Mutations in a minibinder against a DUF1893 domain-containing protein from Thomasclavelia

Target sequence: MNLIKKGRRILVENGYTFVALKKDEIYSSTLHGIKPLMSKIFVSNDYFKDYIVIDRVIGRAAALLLIRSKVKYIHGFILSEPAKDLLEQYHIDYSYDYLVPYITNRDKNRMCSLEASVLDVDDLEQGFKIICREMIEKNK

Starting binder sequence: MAQVRSVADLAEAIHDMLERGDEILRLEFSDGRRATLNPEQARATLRAAMLDLIFNDKAADDDY

The predicted pose of the binder on its target:
């Protein structure tokens, strides 16, 4: 697959965290976590529709947002098991380099709070509302 | 009436208003100014507030 290989190369060679490709359109970001996704989703819910997405780390929240956005394909350098479960539930085409039990926080001493917040959430709209609330609470 | 001292307070008040299905949200800011939002105004304001939180986020180093 040429676009997946291209996206991986662009991400690695430029130090990006997130790359999305659709034919000749390219979006890239160095923002961490779900920020690349949320920054565009709030502008347009279907910004990433039919894109191939390459992300360094995909937890369940990122997977939920990607599925909700109707992306064509998802590749994660790191993918969490809860994220993989959701992708399989929704029959999304995906790949990964490394599978981990869950995404940790920055200090690596517990599960990331965002991962934990949607661990048992399967509904895409409910998950989106929870993710928004988590972002708000983190900034209080 | 919701008290607003930060962008996060604003986002929270609106998020809660929309979840409850309220027709009106009344806000009071730290300088005493007041505003009233209907659902359409609230959704537009929430969008702007969330983008502000994303790009001016002091908690960015807590992300994975």

The site is a largely helical surface of the target, where nonpolar Met38, Phe42, Cys132, Met135 and Ile136 lie among basic residues such as Lys35, Lys129, Arg133, Lys138 and Lys140. The 64-residue binder covers it with two helices, while an acidic C-terminal tail reaches the target loops around Gly33, Arg106 and Cys112.

All structures and binding changes here are computed predictions, not measurements. Each candidate is made from the baseline, the best design so far, and compared with it. Mutations always refer to the binder.

1. What impact does I54V have on binding strength? Predicted binding is essentially unaffected. Ile54, in the binder's second helix, sits against target Lys35, Met38, Ser39, Phe42 and Met135, and valine reaches the same residues. Although a carbon shorter, it is still branched and nonpolar, which probably suffices here. The baseline keeps Ile54.

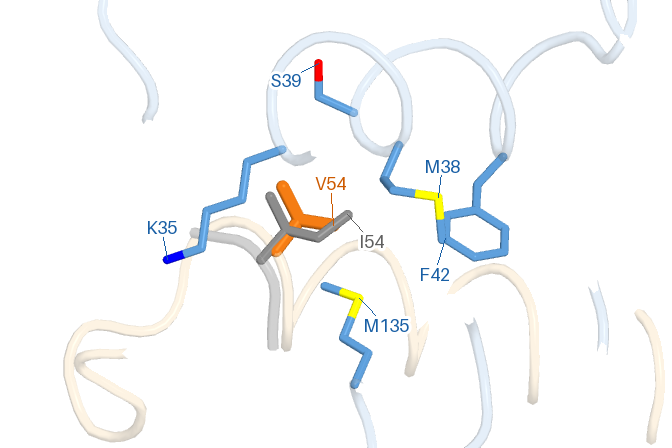
I54V is shown with the old side chain in gray, the new one in orange, and target Lys35, Met38, Ser39, Phe42 and Met135 in blue. Throughout, dashed lines are the polar contacts of just the one model drawn; only those that persist from model to model count as bonds in the text.

2. Is E12M+D57G worth making? Probably, yes, as a gain in binding is predicted. In the first helix, Glu12 gives up a salt bridge to target Lys140, and methionine lies along target Arg133, Ile136 and Glu137. In the tail, glycine loses Asp57's bridge to target Lys35, while the backbone of binder Lys58 gains a hydrogen bond to target Asn139. Either added nonpolar contact or a more flexible tail could be responsible. Both mutations enter the baseline.

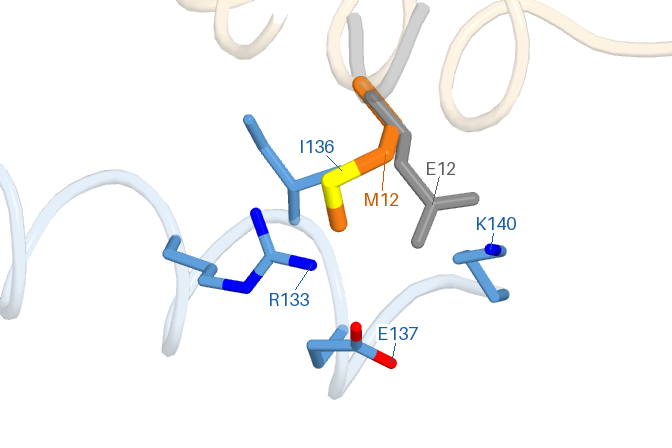
E12M is shown beside target Arg133, Ile136, Glu137 and Lys140.

3. Should we expect R47H to boost binding? No, expect a large decline. Arg47, in the second helix, rests against target Phe42 and hydrogen-bonds to its backbone. Histidine keeps the contact without the bond, and a new salt bridge from binder Asp62 to target Arg110 does not compensate. A long, flexible, charged side chain may suit this spot better than a ring. Arg47 stays.

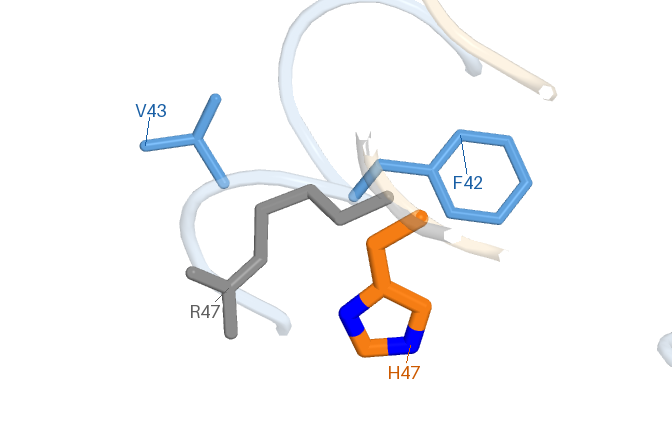
R47H is shown beside target Phe42 and Val43.

4. Does R47Y+I54F leave affinity intact? No, predicted affinity drops sharply. Both positions lie in the second helix and meet target Phe42 in the baseline. The candidate cannot be placed reliably on the target, so there are no new contacts to interpret. The added rings might crowd this region, but neither mutation can be blamed alone, and neither is kept.

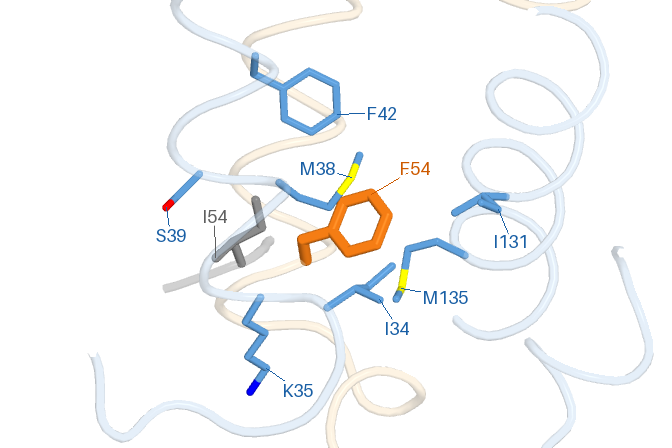
I54F is shown with target residues including Lys35, Met38, Phe42 and Met135.

5. How does H15F+L53M+A60D compare with the baseline? It is predicted to bind better. In the first helix, phenylalanine loses His15's hydrogen bond to the target's Lys129 backbone and settles against target Lys129, Cys132 and Arg133. Met53, in the second helix, meets target Ile136 and Asn139 as leucine does. In the tail, Asp60 forms a salt bridge to target Lys138 where alanine has no lasting contact, and binder Asp61 and Asp62 pair with target Arg110. Nonpolar fit and charge pairing may both contribute. All three mutations are carried forward.

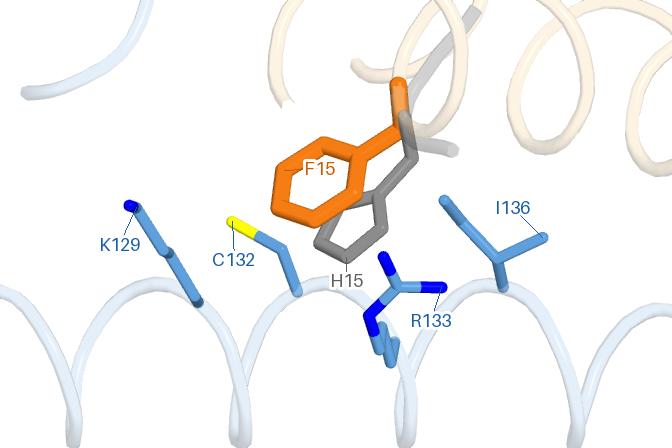
H15F is shown among target Lys129, Cys132, Arg133 and Ile136.

6. Is M12A+M53L+Y64F likely to reinforce the interaction? No, the modelled interaction is about as strong as before. Alanine reduces Met12's contact with target Ile136 and Glu137 to a light touch on Ile136 and Lys140, while Leu53 keeps methionine's partners. At the tail's tip, Phe64 preserves tyrosine's backbone hydrogen bond to target His32 and its contact with Val57, adding Ile103. These positions seem tolerant, though opposing effects could cancel. The baseline stands.

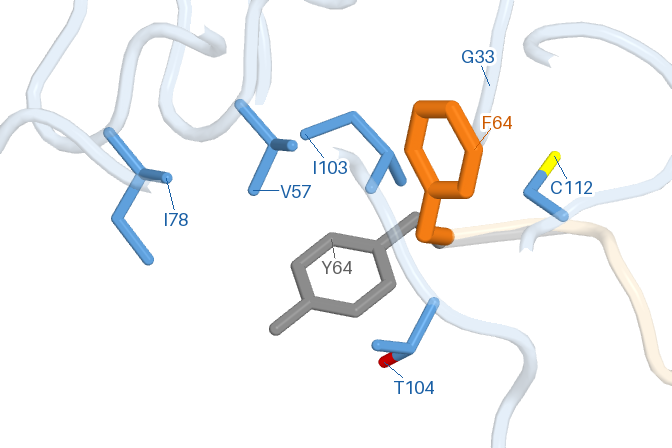
Y64F is shown with target residues including Gly33, Val57 and Ile103.

7. What does M12Q+L51T+D62N do to binding strength? Predicted strength decreases. Gln12 gains a hydrogen bond to target Lys140, but threonine, in the second helix, loses Leu51's contact with target Ser39. Asn62 lies against target Asn105, giving up aspartate's salt bridges to Arg110 and Lys138 and its hydrogen bonds to Ser113, which pass to binder Asp61. Losing the leucine, the charge or both could explain the decline. The candidate is set aside.

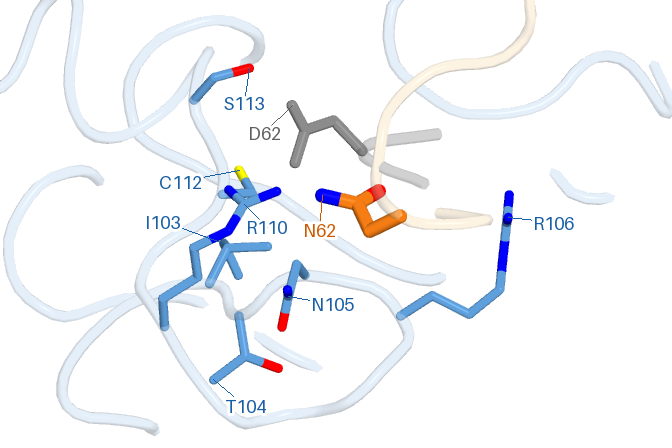
D62N is shown with target residues including Asn105, Arg110 and Ser113.

8. Would L46Y be worthwhile? Probably, yes, since binding is predicted to improve. Leu46, in the second helix, makes no consistent contact with the target, whereas tyrosine just reaches target Phe42, Cys132 and Ile136. Binder Arg47 recovers its hydrogen bond to the Phe42 backbone, binder Met12 regains target Arg133, and binder Glu19 shifts from Arg133 toward target Lys129. The ring's own contacts are slight, so it may act by settling its neighbors. Tyr46 joins the baseline.

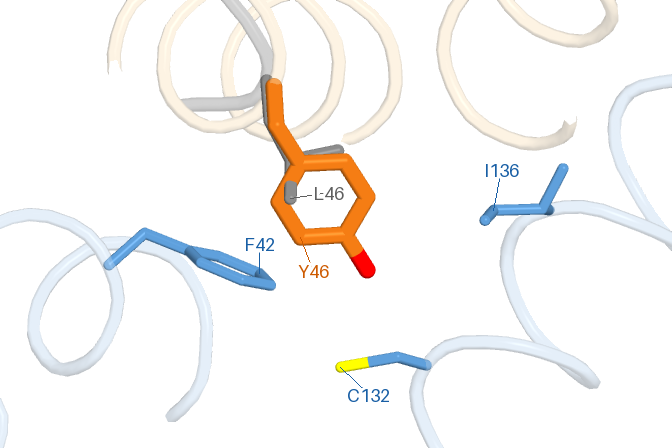
L46Y is shown near target Phe42, Cys132 and Ile136.

9. Should we expect tighter binding from M12L+M53L? No, expect no real change. Leu12 keeps target Ile136 and Lys140 but loses Arg133 and Glu137, and Leu53 still meets target Ile136 and Asn139. Leucine appears to be an adequate nonpolar substitute at both positions. Binder Arg47's hydrogen bond also disappears, suggesting that this bond is not essential. Both methionines stay.

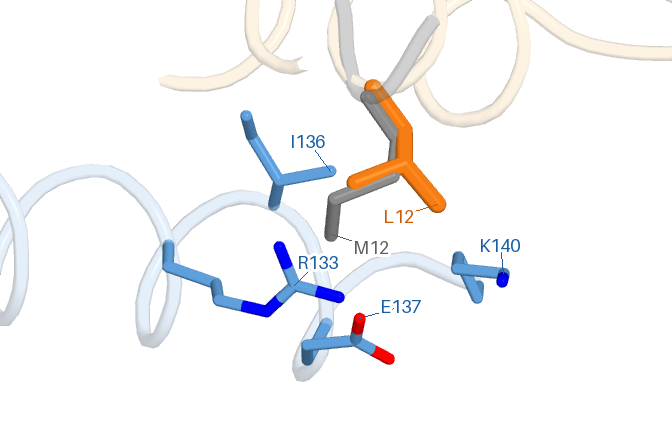
M12L is shown beside target Arg133, Ile136, Glu137 and Lys140.

10. Does affinity stay intact with A59E+D63T? Yes, computed affinity holds. In the tail, Ala59 has no stable partner, and glutamate only grazes target Lys35. Thr63 keeps aspartate's contact with target His32 and adds a hydrogen bond from its backbone to target Arg106. Neither the added nor the removed charge forms a salt bridge, which may be why little changes. Neither mutation is adopted.

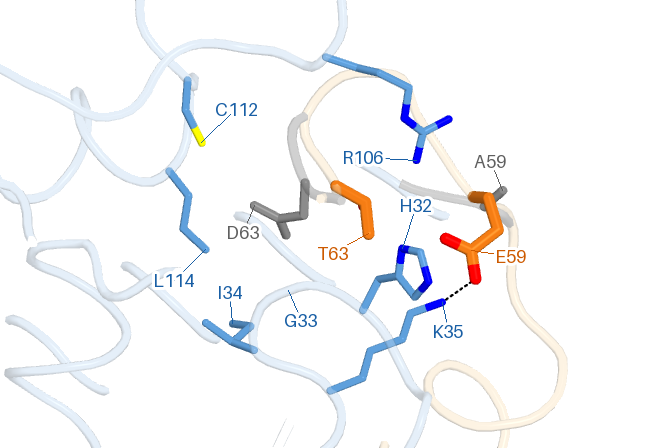
A59E and D63T are shown with target residues including His32, Lys35 and Arg106.

11. How does K58Q+Y64V fare against the baseline? It is predicted to match it. Lys58 hydrogen-bonds with target Asn139 and Lys140, whereas glutamine only brushes Lys35 and Asn139. Val64 trades tyrosine's contacts with target His32 and Val57 for a backbone-to-backbone hydrogen bond with Gly33. Binder Arg47's bond again drops out. These tail contacts appear replaceable, and the baseline is unchanged.

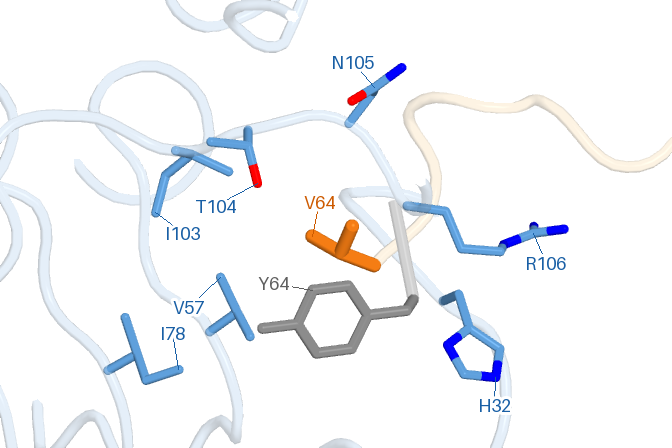
Y64V is shown with target residues including His32, Val57 and Ile103.

12. Is the interaction likely to be strengthened by M12A+K58N+Y64F? No, it is predicted to stay much as it is. Ala12 only skims the surface that methionine covers, and Asn58 retains the backbone hydrogen bond to target Asn139. Phe64 moves to target Ile34, Leu114, Glu134, Met135 and Lys138, while binder Asp62 shifts toward target Asn105 and Arg106. The tail may have several comparable resting places. Nothing is carried forward.

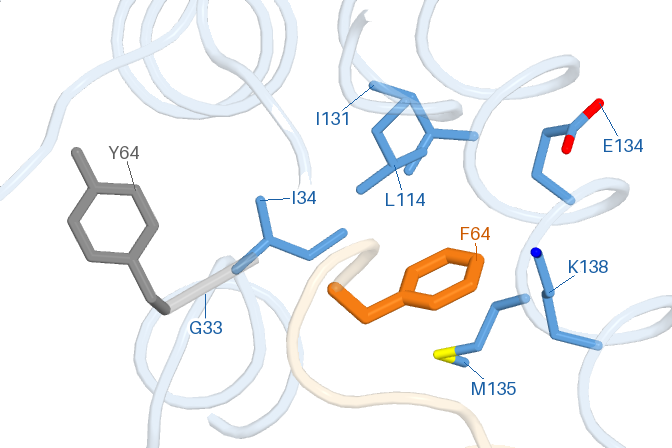
Y64F is shown near target Ile34, Leu114, Glu134, Met135 and Lys138, with the old binder laid onto the new pose.

13. What is the effect of R47W on binding strength? Modelled binding weakens. Like arginine, tryptophan touches target Phe42 and hydrogen-bonds to its backbone, and it also reaches Val43, so its own contacts do not explain the loss. Binder Leu51, however, loses contact with Phe42. The bulky ring may disturb this neighbor, or arginine's charge and flexibility may matter in themselves. Arg47 remains.

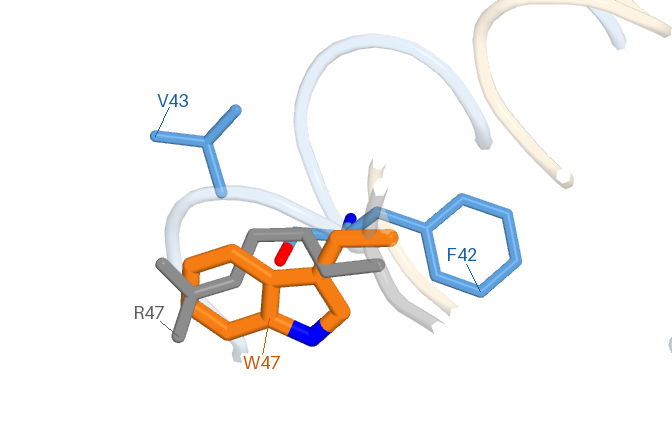
R47W is shown beside target Phe42 and Val43.

14. Is A8M+D62F worth adopting? Probably not, as binding is predicted to fall. In the first helix, Met8 adds target Ile136 to alanine's contacts with Asn139 and Lys140, while binder Met12 loses Lys140. Phe62 lies against target Gly33, Cys112 and Lys138 but cannot reproduce aspartate's salt bridges or its hydrogen bonds to Ser113. Together with candidate 7, this suggests a preference for a carboxylate at position 62, though neither candidate isolates it. The baseline stands.

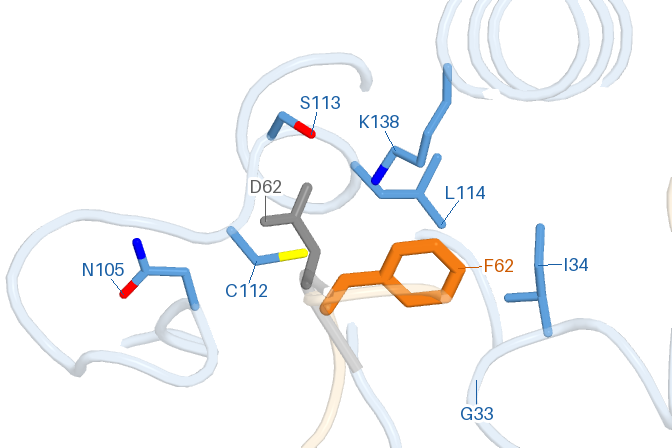
D62F is shown with target residues including Gly33, Cys112, Ser113 and Lys138.

15. Should we expect a boost from L51N? No, a decline is expected. Leu51 rests against target Ser39 and Phe42, whereas asparagine makes only faint contact with Ser39. A polar amide is probably a poor replacement for leucine beside an aromatic ring. This single mutation also makes L51T a plausible contributor to the loss in candidate 7. Leu51 is retained.

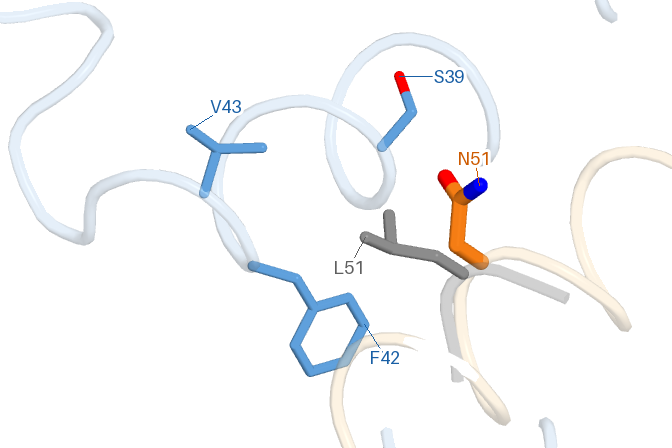
L51N is shown beside target Ser39, Phe42 and Val43.

16. Does M12A+M17F+D60S preserve affinity? Yes, predicted affinity is intact. Ala12 again makes only light contact, and position 17, in the first helix, has no regular target partner as either methionine or phenylalanine. Ser60 exchanges the salt bridge to target Lys138 for a hydrogen bond from its backbone to target Arg106. That bridge therefore seems dispensable in this combination. The baseline does not change.

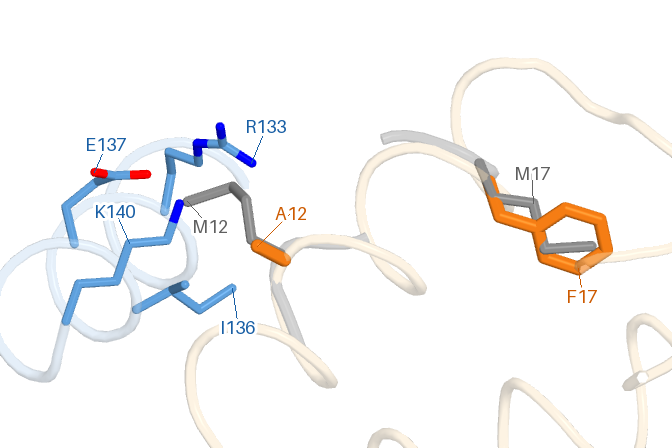
M12A and M17F are shown with target Arg133, Ile136, Glu137 and Lys140.

17. How does E19Q+L51S+Y64Q compare with the baseline? It is predicted to bind far more weakly. Gln19, in the first helix, stays against target Lys129 but loses the salt bridge. Ser51 keeps only a trace of leucine's contact with target Phe42, Gln64 loosens the tail's contact with target His32 and Val57, and binder Arg47's hydrogen bond is lost. Given candidate 15, L51S is a likely contributor, although the other mutations may deepen the loss. None is kept.

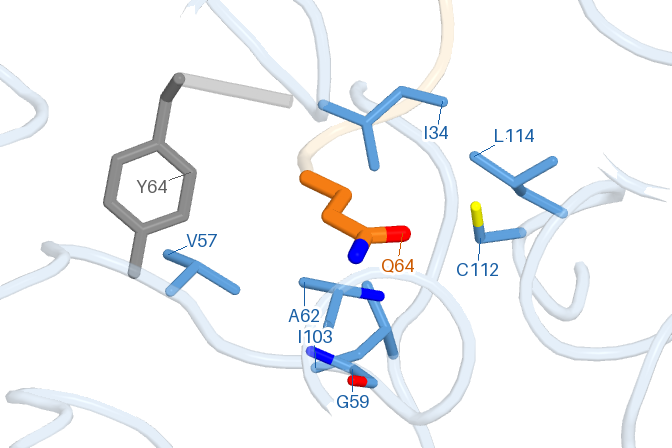
Y64Q is shown with target residues including Ile34, Val57 and Ile103, with the old binder laid onto the new pose.

18. Is Y64S likely to reinforce the interaction? No, predicted binding stays about level. Serine gives up tyrosine's backbone hydrogen bond to target His32 and its contact with Val57, and only brushes Gly33, Ile103 and Thr104. The terminal ring thus seems to contribute little, which makes Y64Q a less likely cause of the previous loss. The baseline keeps Tyr64.

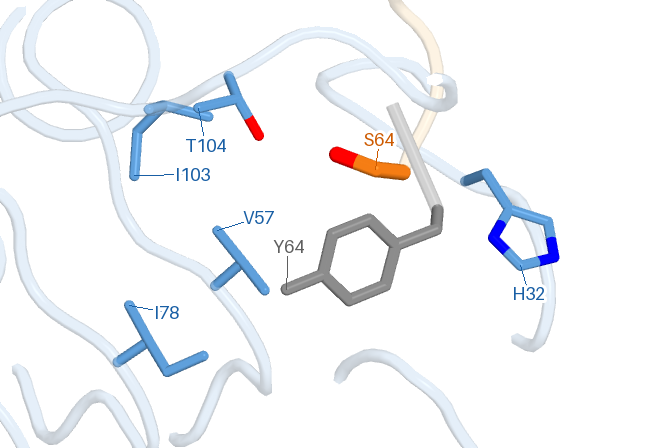
Y64S is shown with target residues including His32, Val57, Ile103 and Thr104.

The best design in the series is candidate 8, which carries E12M+H15F+L46Y+L53M+D57G+A60D and is predicted, with a confidently modelled interface, to bind far better than the start.

Its sequence is: MAQVRSVADLAMAIFDMLERGDEILRLEFSDGRRATLNPEQARATYRAAMLDMIFNGKADDDDY

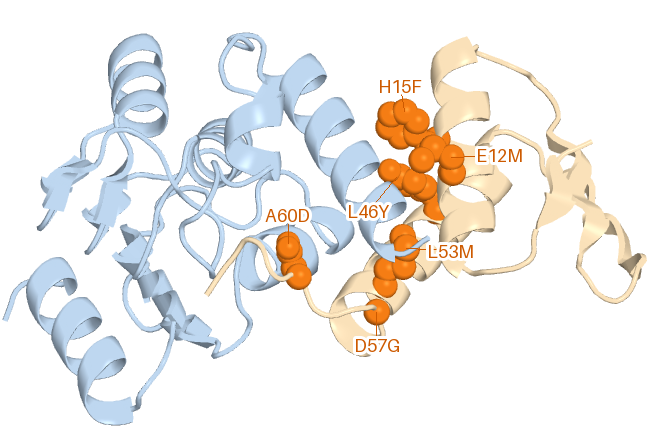
The whole final complex is shown with the target in pale blue, the binder in pale orange, and side chains that differ from the start as orange spheres.

The predictions favor a binder that covers the target's nonpolar patch around Phe42, Met135 and Ile136. In the second helix, Met50, Leu51, Ile54 and Phe55 supply much of the contact with this patch and its rim. The evidence is clearest for a sizable nonpolar side chain at 51, while 54 accepts valine and 53 either leucine or methionine. Single mutations also favor tyrosine over leucine at 46, and arginine over histidine or tryptophan at 47. In the first helix, Ala11, Met12 and Phe15 meet target Ile136, and Glu19 pairs with target Lys129. Met12 and Phe15 each arrive with other mutations, however, and position 12 appears to tolerate alanine or leucine.

In the tail, the predictions favor acidic residues facing target Arg110 and Lys138, with Asp62 the likeliest to matter, and Gly57 may help the tail adopt its pose. Binder positions 58, 59, 60, 63 and 64 are permissive in the combinations examined. The changes to avoid, by these predictions, are rings at 47, including the pairing with phenylalanine at 54, small polar residues at 51, and probably loss of the negative charge at 62.